Antibody Fv binding to sporulation protein YabP

The target is sporulation protein YabP from Eubacteriales, possibly one domain of it: MEEKIKQRRSHRLNMEDRKRLEMTGISDVISFDLNKILLETDYGVITVKGDNLHVNRLSVEKGELDIDGSIQSLEYSEVSSFGKKGESFFSRLMR

The starting Fv, numbered sequentially along its heavy (H:) and light (L:) chains, with prefixes marking binder residues only: VH: QVQLQQPGAELVKPGASVKLSCKASGYTFTGDNMHWVKQRPGHGLEWIGEILPLIGQINYNEKIQKKATLTADKSSSTAFMQLSSLTSEDSAVYYCARQTSETPLGVWGAGTTVTVSS VL: DILLTQSPAILSVSPGERVSFSCRASQSVGNKLHWYQQRTNGSPRLLIKYATTLMSGIPSRFSGSGSGTDFTLSINSVESEDIANYYCQQSSSRLPTFGSGTKLEIK

Predicted complex (target, then binder):
């Protein structure tokens, strides 16, 4: 039986003035606080660092996330090194 | 349908505290913001704060004296607002209201009337 | 914080007339301006989201326009059930604010 190739969720970023970041293709929120937000995508884990970071819009169904604050850096990494033991935030929502 | 249930009235003494509840039904409670709004007689609407239960994010109105503490109980789908050190200026109707990713305050509770009297 | 100024405080019109409610923001809010109706003894009810988008179940006589700092809510033929206070609210900043409201009266 041939397995169907899973389509990757389209992932886009839009940043305004390093103060607002709008994202699509977010499959999970791994962790968050005022200085660091870790997000899972089909293209790796994105780490957003900054100050006074705040989620102002979240759509779990659409995988969309808007944040604001003072954005310092954005970095992608491979997913295997993050958040394996605990239940994801999106999984807790779907219960 | 989506509903927010609030008790109708609370009578409290000056200096006391009260914990107001807002029980949500008809949607996934943890994924949407719950807002609290104050309305005194003869005054408009004043935003108190919001909570996003999924991630525990809370945001308060920092331009007014802090009276409120927001919490949520995910297992009962209930948001709470505790008001402390009550005075007559805290006598008002307090609404909870739901924000989704696509809709601002689209669903409102009926409001709890808090009366602070000596 | 962002001040929303609503004018006039009271609109008094005859049934069937067109009426417009003004909301002016002290700084740009883009399209993040929303309109609410509150009848006597009722909760606020969202009419228009994002300046122009009519909510499901709201009569088509209601419409919204504007962007940035100047916004208008309109009723093209006022009915008696429209007697209420009308509030604008911005969600552009972390401190949402409401306008002071405009009361609609029917002569």

All structures and binding effects described here come from computation rather than measurement.

Is predicted binding worse or better with H:T28F and H:L54I? H:Thr28 in CDR-H1 touches the target's Leu93, while H:Leu54 in CDR-H2 touches Phe89 and Leu93. Much worse, and the candidate cannot be placed reliably. The bulky ring or the altered branching may fit this hydrophobic patch poorly.

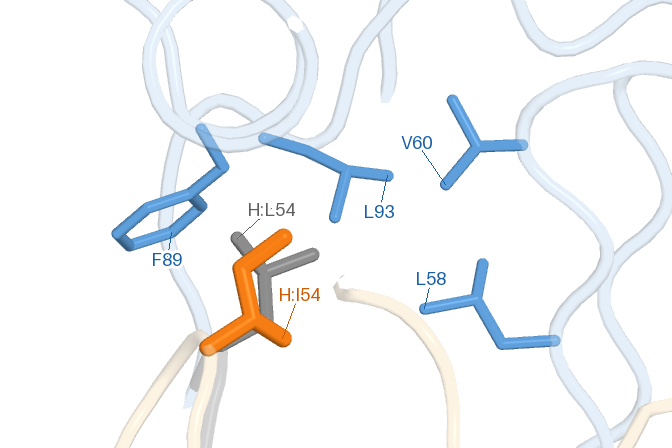
H:L54I overlaid on the earlier pose near Phe89 and Leu93, with the old side chain gray, the new one orange and target residues blue. Only one of the repeated predictions is pictured each time, with dashes for its possible hydrogen bonds; the text goes by what most predictions agree on, which may be fewer bonds.

If the starting design carried H:N33F and L:S93G, would its predicted binding get stronger? Neither H:Asn33 in CDR-H1 nor L:Ser93 in CDR-L3 has a steady target contact. Yes, it would, and both replacements are kept. H:Phe33 lies against Val55, Asn56 and Arg57, while L:Gly93 makes no lasting contact. A flat ring covering this strand is a plausible source of the gain, though neither replacement is tested alone.

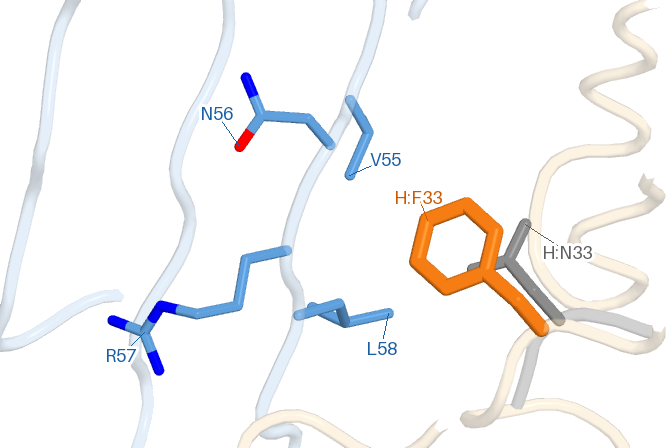
H:N33F beside Val55, Asn56, Arg57 and Leu58.

Suppose H:S101N and H:E102Y enter CDR-H3, where H:Ser101 touches Arg57 and Ser59, and H:Glu102 forms a salt bridge with Lys62 near the like-charged Glu64. What happens? Predicted binding decreases sharply, leaving no dependable model of the complex. Tyrosine cannot supply the charge pair, and asparagine may crowd the strand.

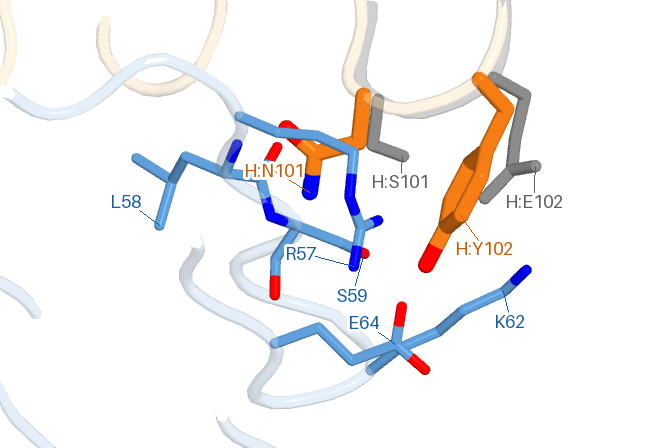
H:S101N and H:E102Y overlaid on the earlier pose near Arg57, Ser59 and Lys62.

Do H:G31E and H:L54V render the binder less effective? H:Gly31 in CDR-H1 only grazes Leu58 and Leu93, and H:Leu54 meets Phe89, Phe90 and Leu93. No, it is predicted to be more effective, and both carry forward. H:Glu31 rests against Val60 and Leu93, and H:Val54 keeps only Leu93. Glutamate's carbon stem probably fills space that glycine leaves empty, and the pair wins even though L:Arg94 loses a hydrogen bond to the Asp68 backbone.

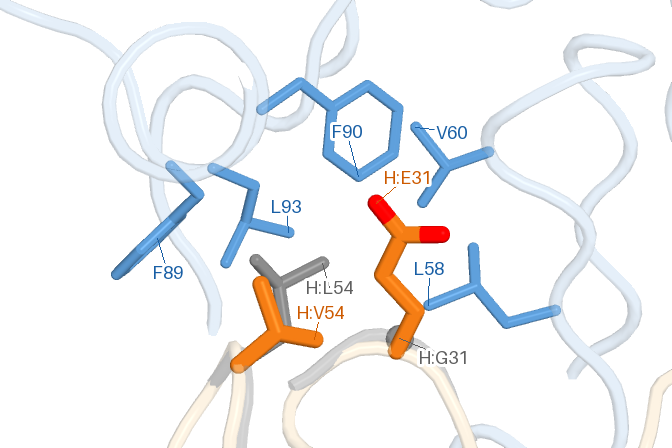
H:G31E and H:L54V near Val60, Phe89, Phe90 and Leu93.

What is the net effect of adding H:F33T and L:R94L to the best design so far? H:Phe33 covers Val55 through Arg57, while L:Arg94 in CDR-L3 hydrogen-bonds to Asn52 and His54 and forms a salt bridge with Asp68. A large predicted loss, with the binding position left uncertain. Threonine offers little of the ring's surface, and leucine has neither arginine's charge nor its hydrogen-bonding groups, so two anchors may fail together.

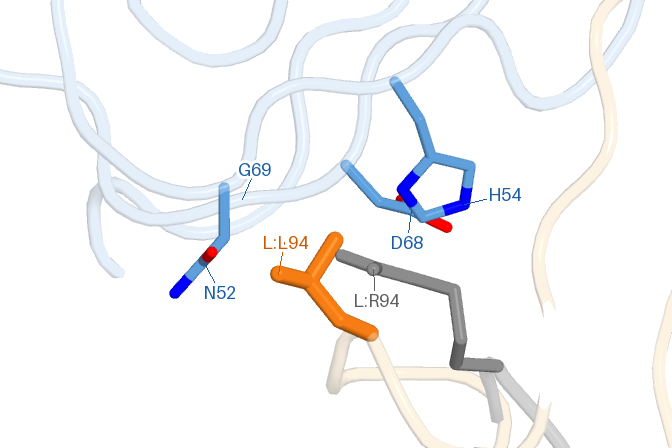
L:R94L near Asn52, His54 and Asp68.

Is predicted binding worse or better with H:V54W and L:R94Y? H:Val54 touches Leu93, and L:Arg94 holds Asn52, His54 and Asp68. Far worse. H:Trp54 reaches Val29, Leu58, Phe89 and Leu93, but L:Tyr94 merely brushes Asp68, and H:Glu31 loses Leu93. Wider hydrophobic contact apparently cannot make up for the missing polar network.

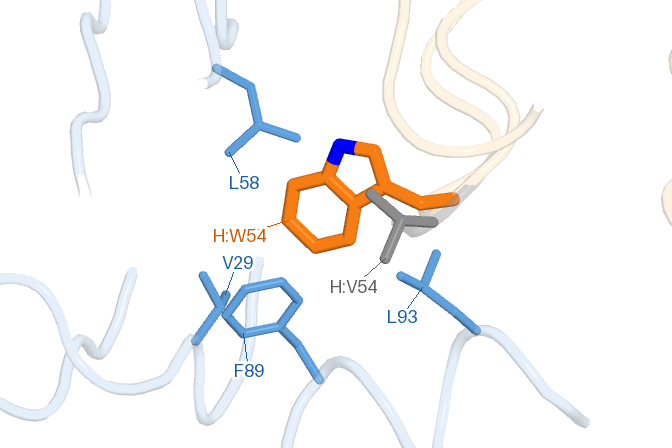
H:V54W among Val29, Leu58, Phe89 and Leu93.

Would H:F33W and L:R94H, replacing the ring on Val55 through Arg57 and the partner of Asp68, strengthen predicted binding? No, it would weaken greatly. The binder shifts, with H:Trp33 touching His54 and Val55 and hydrogen-bonding to the Val55 backbone, while L:His94 scarcely reaches Asn52. Histidine is shorter than arginine and mostly uncharged, and the larger ring may force the repositioning.

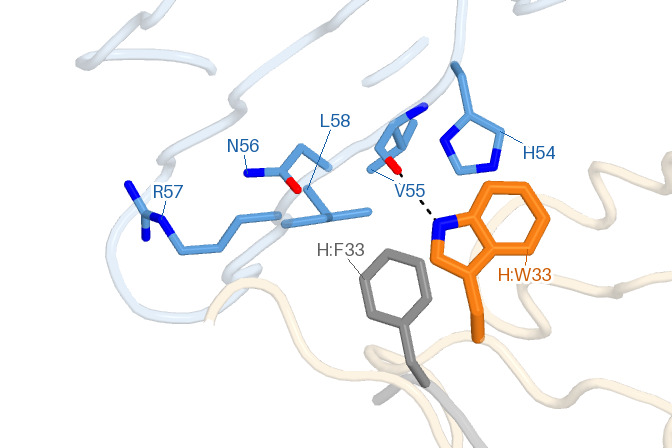
H:F33W along His54 through Leu58.

What happens on introducing H:F33N and H:V54I, where the old residues touch Val55 through Arg57 and Leu93, respectively? Predicted binding drops steeply. H:Ile54 adds Phe90, but the restored H:Asn33 has no steady contact, and L:Arg94 loses its hydrogen bond to His54. This supports a role for the phenylalanine, although isoleucine, present in an earlier loss too, may share the blame.

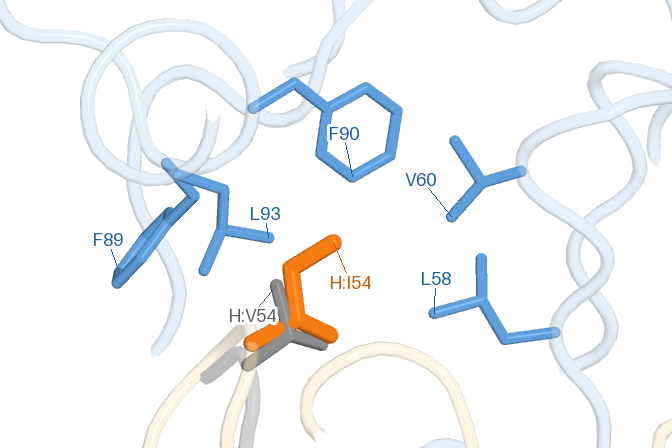
H:V54I near Phe89, Phe90 and Leu93.

Do H:E31L and H:I55S make the binder less effective? H:Glu31 touches Val60 and Leu93, and H:Ile55 in CDR-H2 sits against Phe32, Val55 and Phe89. Yes, much less effective in the prediction, which settles on no trustworthy arrangement. Small, polar serine probably leaves that hydrophobic cluster uncovered, while leucine's share of the loss is unclear.

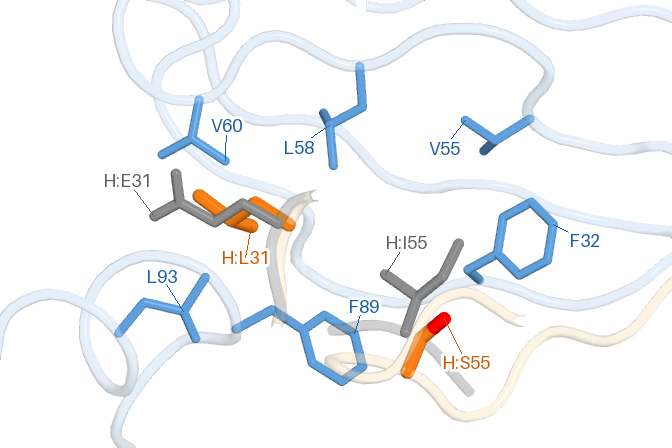
H:E31L and H:I55S overlaid on the earlier pose near Phe32, Val55, Val60 and Leu93.

What is the net effect of L:S91K and L:L95P, at two CDR-L3 positions without steady target contacts? A net gain in predicted binding, making this the best design so far. Neither new residue engages the target either. H:Ile55 gains Val29, while H:Glu31 loses Leu93, H:Leu52 loses Val55, and L:Arg94 loses a hydrogen bond to the Asn52 backbone. These contacts do not explain the gain, though proline might stiffen the loop carrying L:Arg94.

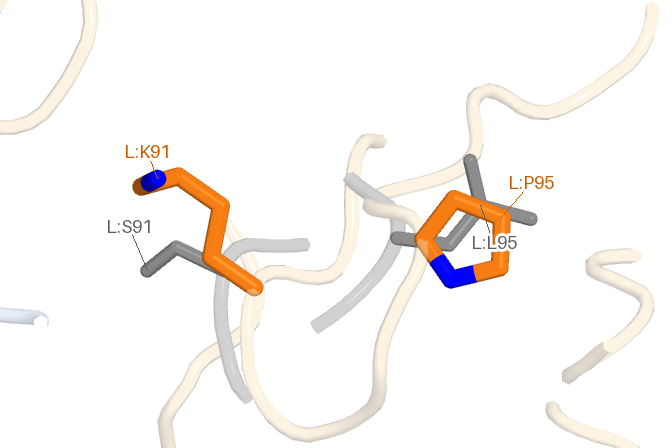
L:S91K and L:L95P, with no target residue close enough to draw.

Is predicted binding worse or better with H:Q57Y and H:S101N? H:Gln57 in CDR-H2 touches Phe32, His54 and Val55 and hydrogen-bonds to the Val55 backbone. H:Ser101 touches Ser59 and bonds to Arg57 through its own backbone. Much worse, with no reliable fit found. Both new side chains are larger and may crowd the strand, and tyrosine is unlikely to reproduce glutamine's hydrogen bond.

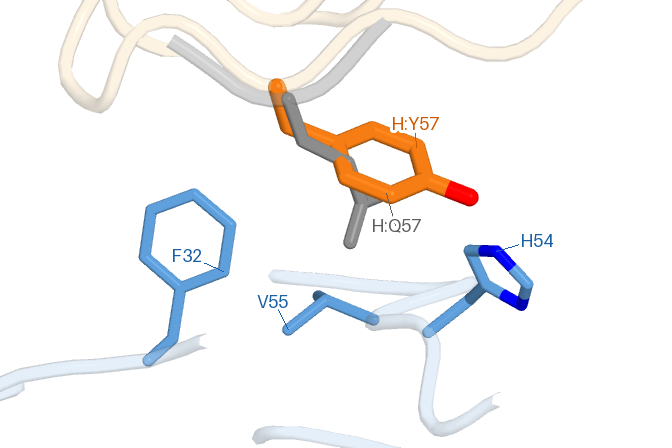
H:Q57Y overlaid on the earlier pose near Phe32, His54 and Val55.

If the binder carried H:F33L and H:I55V, would predicted binding get stronger? H:Phe33 spans Val55 through Arg57, and H:Ile55 meets Val29, Phe32 and Val55. No, it would weaken considerably. H:Leu33 keeps only Asn56, the binder's H:Val55 touches Phe32 and Phe89, and H:Glu102 loses a salt bridge with Arg57. Both replacements stay hydrophobic, which suggests that size and shape matter too.

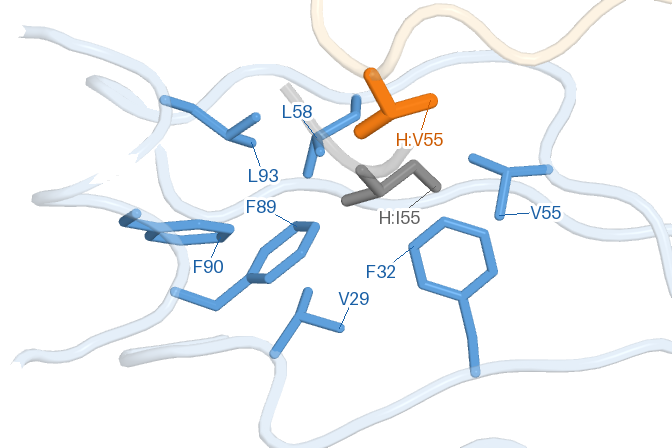
H:I55V near Val29, Phe32, Val55 and Phe89.

Suppose H:E31A and H:D32Y enter CDR-H1, where H:Glu31 touches Val60 and H:Asp32 has no steady partner. What happens? Predicted binding decreases sharply. H:Ala31 touches Leu93 instead and H:Tyr32 hydrogen-bonds to Glu61, but H:Phe33 loses Arg57, H:Ile55 loses Val29 and H:Gln57 loses Phe32. The new bond seems a poor trade for the disturbed packing.

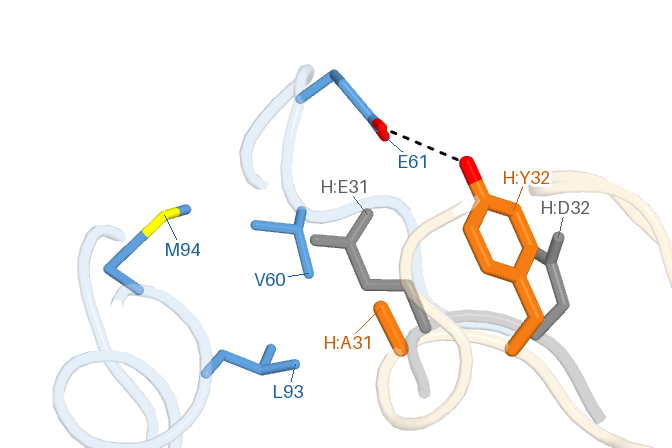
H:E31A and H:D32Y near Val60, Glu61 and Leu93.

Do H:I55S and H:S101A render the binder less effective? H:Ile55 contacts Val29, Phe32 and Val55, while H:Ser101 engages Arg57 and Ser59. Yes, it is predicted to be less effective. H:Ala101 preserves both contacts, since a backbone hydrogen bond needs no hydroxyl, whereas H:Ser55 holds nothing steadily. The lost hydrophobic contact is the likelier cause, and a new salt bridge between L:Lys32 and Glu22 does not rescue it.

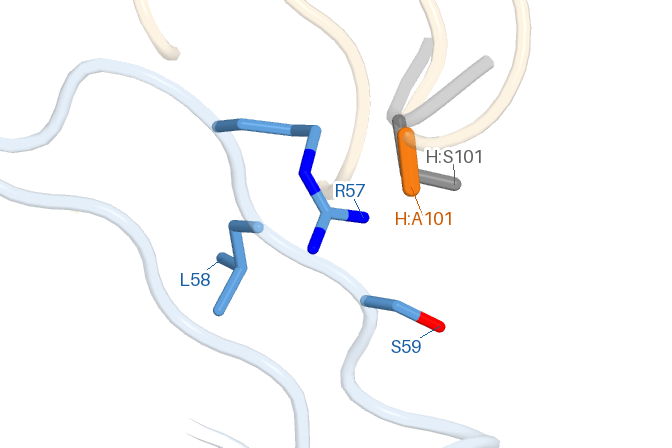
H:S101A beside Arg57, Leu58 and Ser59.

What is the net effect of H:F33Q and H:G56Y? H:Phe33 lies along Val55 through Arg57, and H:Gly56 in CDR-H2 just skims Phe32. A large loss in predicted binding. H:Gln33 touches Asn56 and hydrogen-bonds to the Val55 backbone, H:Tyr56 finds no steady partner, and the binder moves, losing contacts with Val29 and Val60. A polar bond may be no substitute for the ring, or the CDR-H2 loop may need glycine's flexibility.

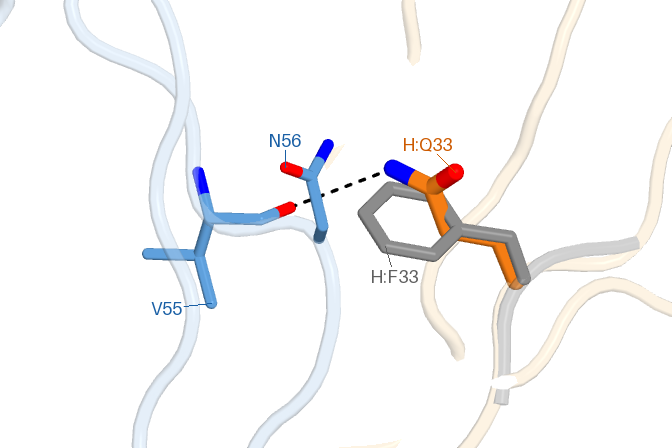
H:F33Q near Val55 and Asn56, with the old binder overlaid on the new pose.

Is predicted binding worse or better with H:V54E and H:Q57I? H:Val54 now touches Phe90, and H:Gln57 contacts Phe32, His54 and Val55, bonding to the Val55 backbone. Worse. The binder shifts, H:Glu54 meets Arg92 and Leu93, and H:Ile57 keeps Phe32 and Val55 without the hydrogen bond. H:Phe33 also loses Asn56 and Arg57. The missing bond and a charge beside hydrophobic residues could both contribute.

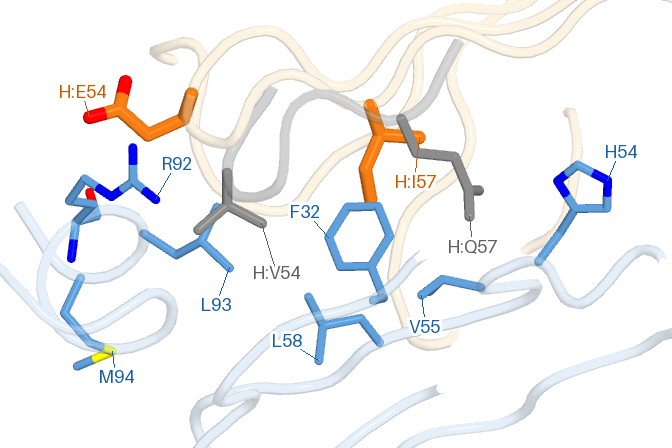
H:V54E and H:Q57I near Phe32, Val55, Arg92 and Leu93.

Would H:Q57K and H:E102K strengthen predicted binding? H:Gln57 bonds to the Val55 backbone, and H:Glu102 forms salt bridges with Arg57 and Lys62 while sitting near Glu64. No, it would weaken greatly, and the complex cannot be modelled with confidence. Reversing the charge at H:102 probably turns two attractions into repulsions, and lysine at H:57 may put a charge against hydrophobic residues.

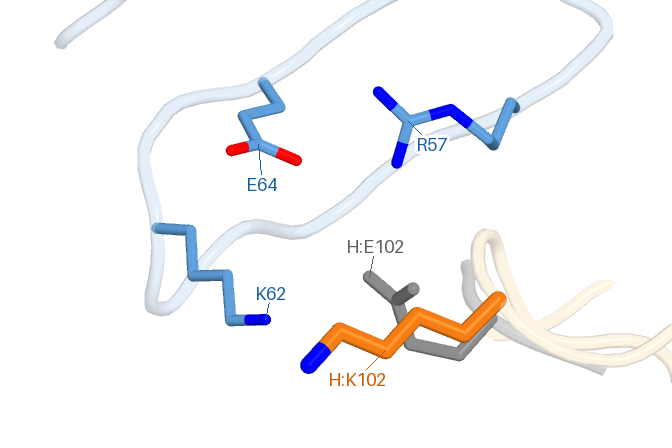
H:E102K overlaid on the earlier pose near Arg57, Lys62 and Glu64.

The best design overall carries H:G31E, H:N33F, H:L54V, L:S91K, L:S93G and L:L95P. It has a confidently modelled interface and is predicted to bind far better than the start.

Its sequence is: VH: QVQLQQPGAELVKPGASVKLSCKASGYTFTEDFMHWVKQRPGHGLEWIGEILPVIGQINYNEKIQKKATLTADKSSSTAFMQLSSLTSEDSAVYYCARQTSETPLGVWGAGTTVTVSS VL: DILLTQSPAILSVSPGERVSFSCRASQSVGNKLHWYQQRTNGSPRLLIKYATTLMSGIPSRFSGSGSGTDFTLSINSVESEDIANYYCQQKSGRPPTFGSGTKLEIK

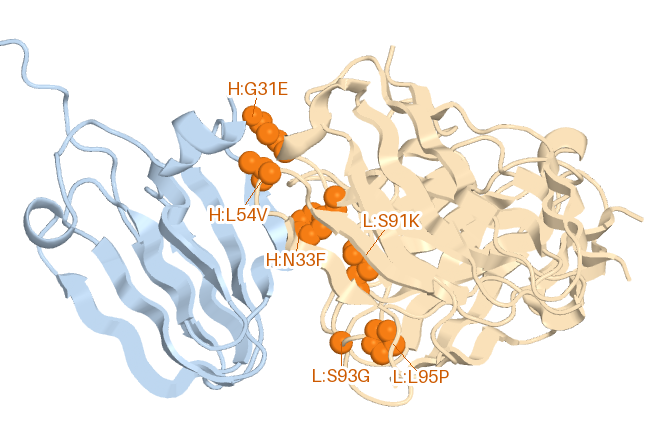
The whole final complex, with the target pale blue, the binder pale orange and side chains that differ from the start as orange spheres.

The predictions favor a binder that follows the target strand from His54 to Ser59. Phenylalanine at H:33 covers Val55 through Arg57, glutamine at H:57 bonds to the Val55 backbone, and H:Asn59 and H:Gln99 add hydrogen bonds to His54 and the Asn56 backbone. A small residue at H:101 appears to suit Arg57 and Ser59. Hydrophobic contact comes from isoleucine at H:55 against Val29, Phe32 and Val55, leucine at H:52 against Leu58, and compact valine at H:54 against Phe90, with glutamate at H:31 reaching Val60. Two complementary charges are favored: an acid at H:102 for Arg57 and Lys62, and arginine at L:94 for Asp68. CDR-L3 also does well with Lys, Gly and Pro at L:91, L:93 and L:95, though these make no steady target contact.

Because every candidate pairs two replacements, individual contributions remain inferences. The predictions nevertheless argue against replacing H:Phe33, shrinking H:Ile55, enlarging H:Ser101, or giving up the H:Gln57 hydrogen bond or the charges of H:Glu102 and L:Arg94, even when new contacts appear elsewhere.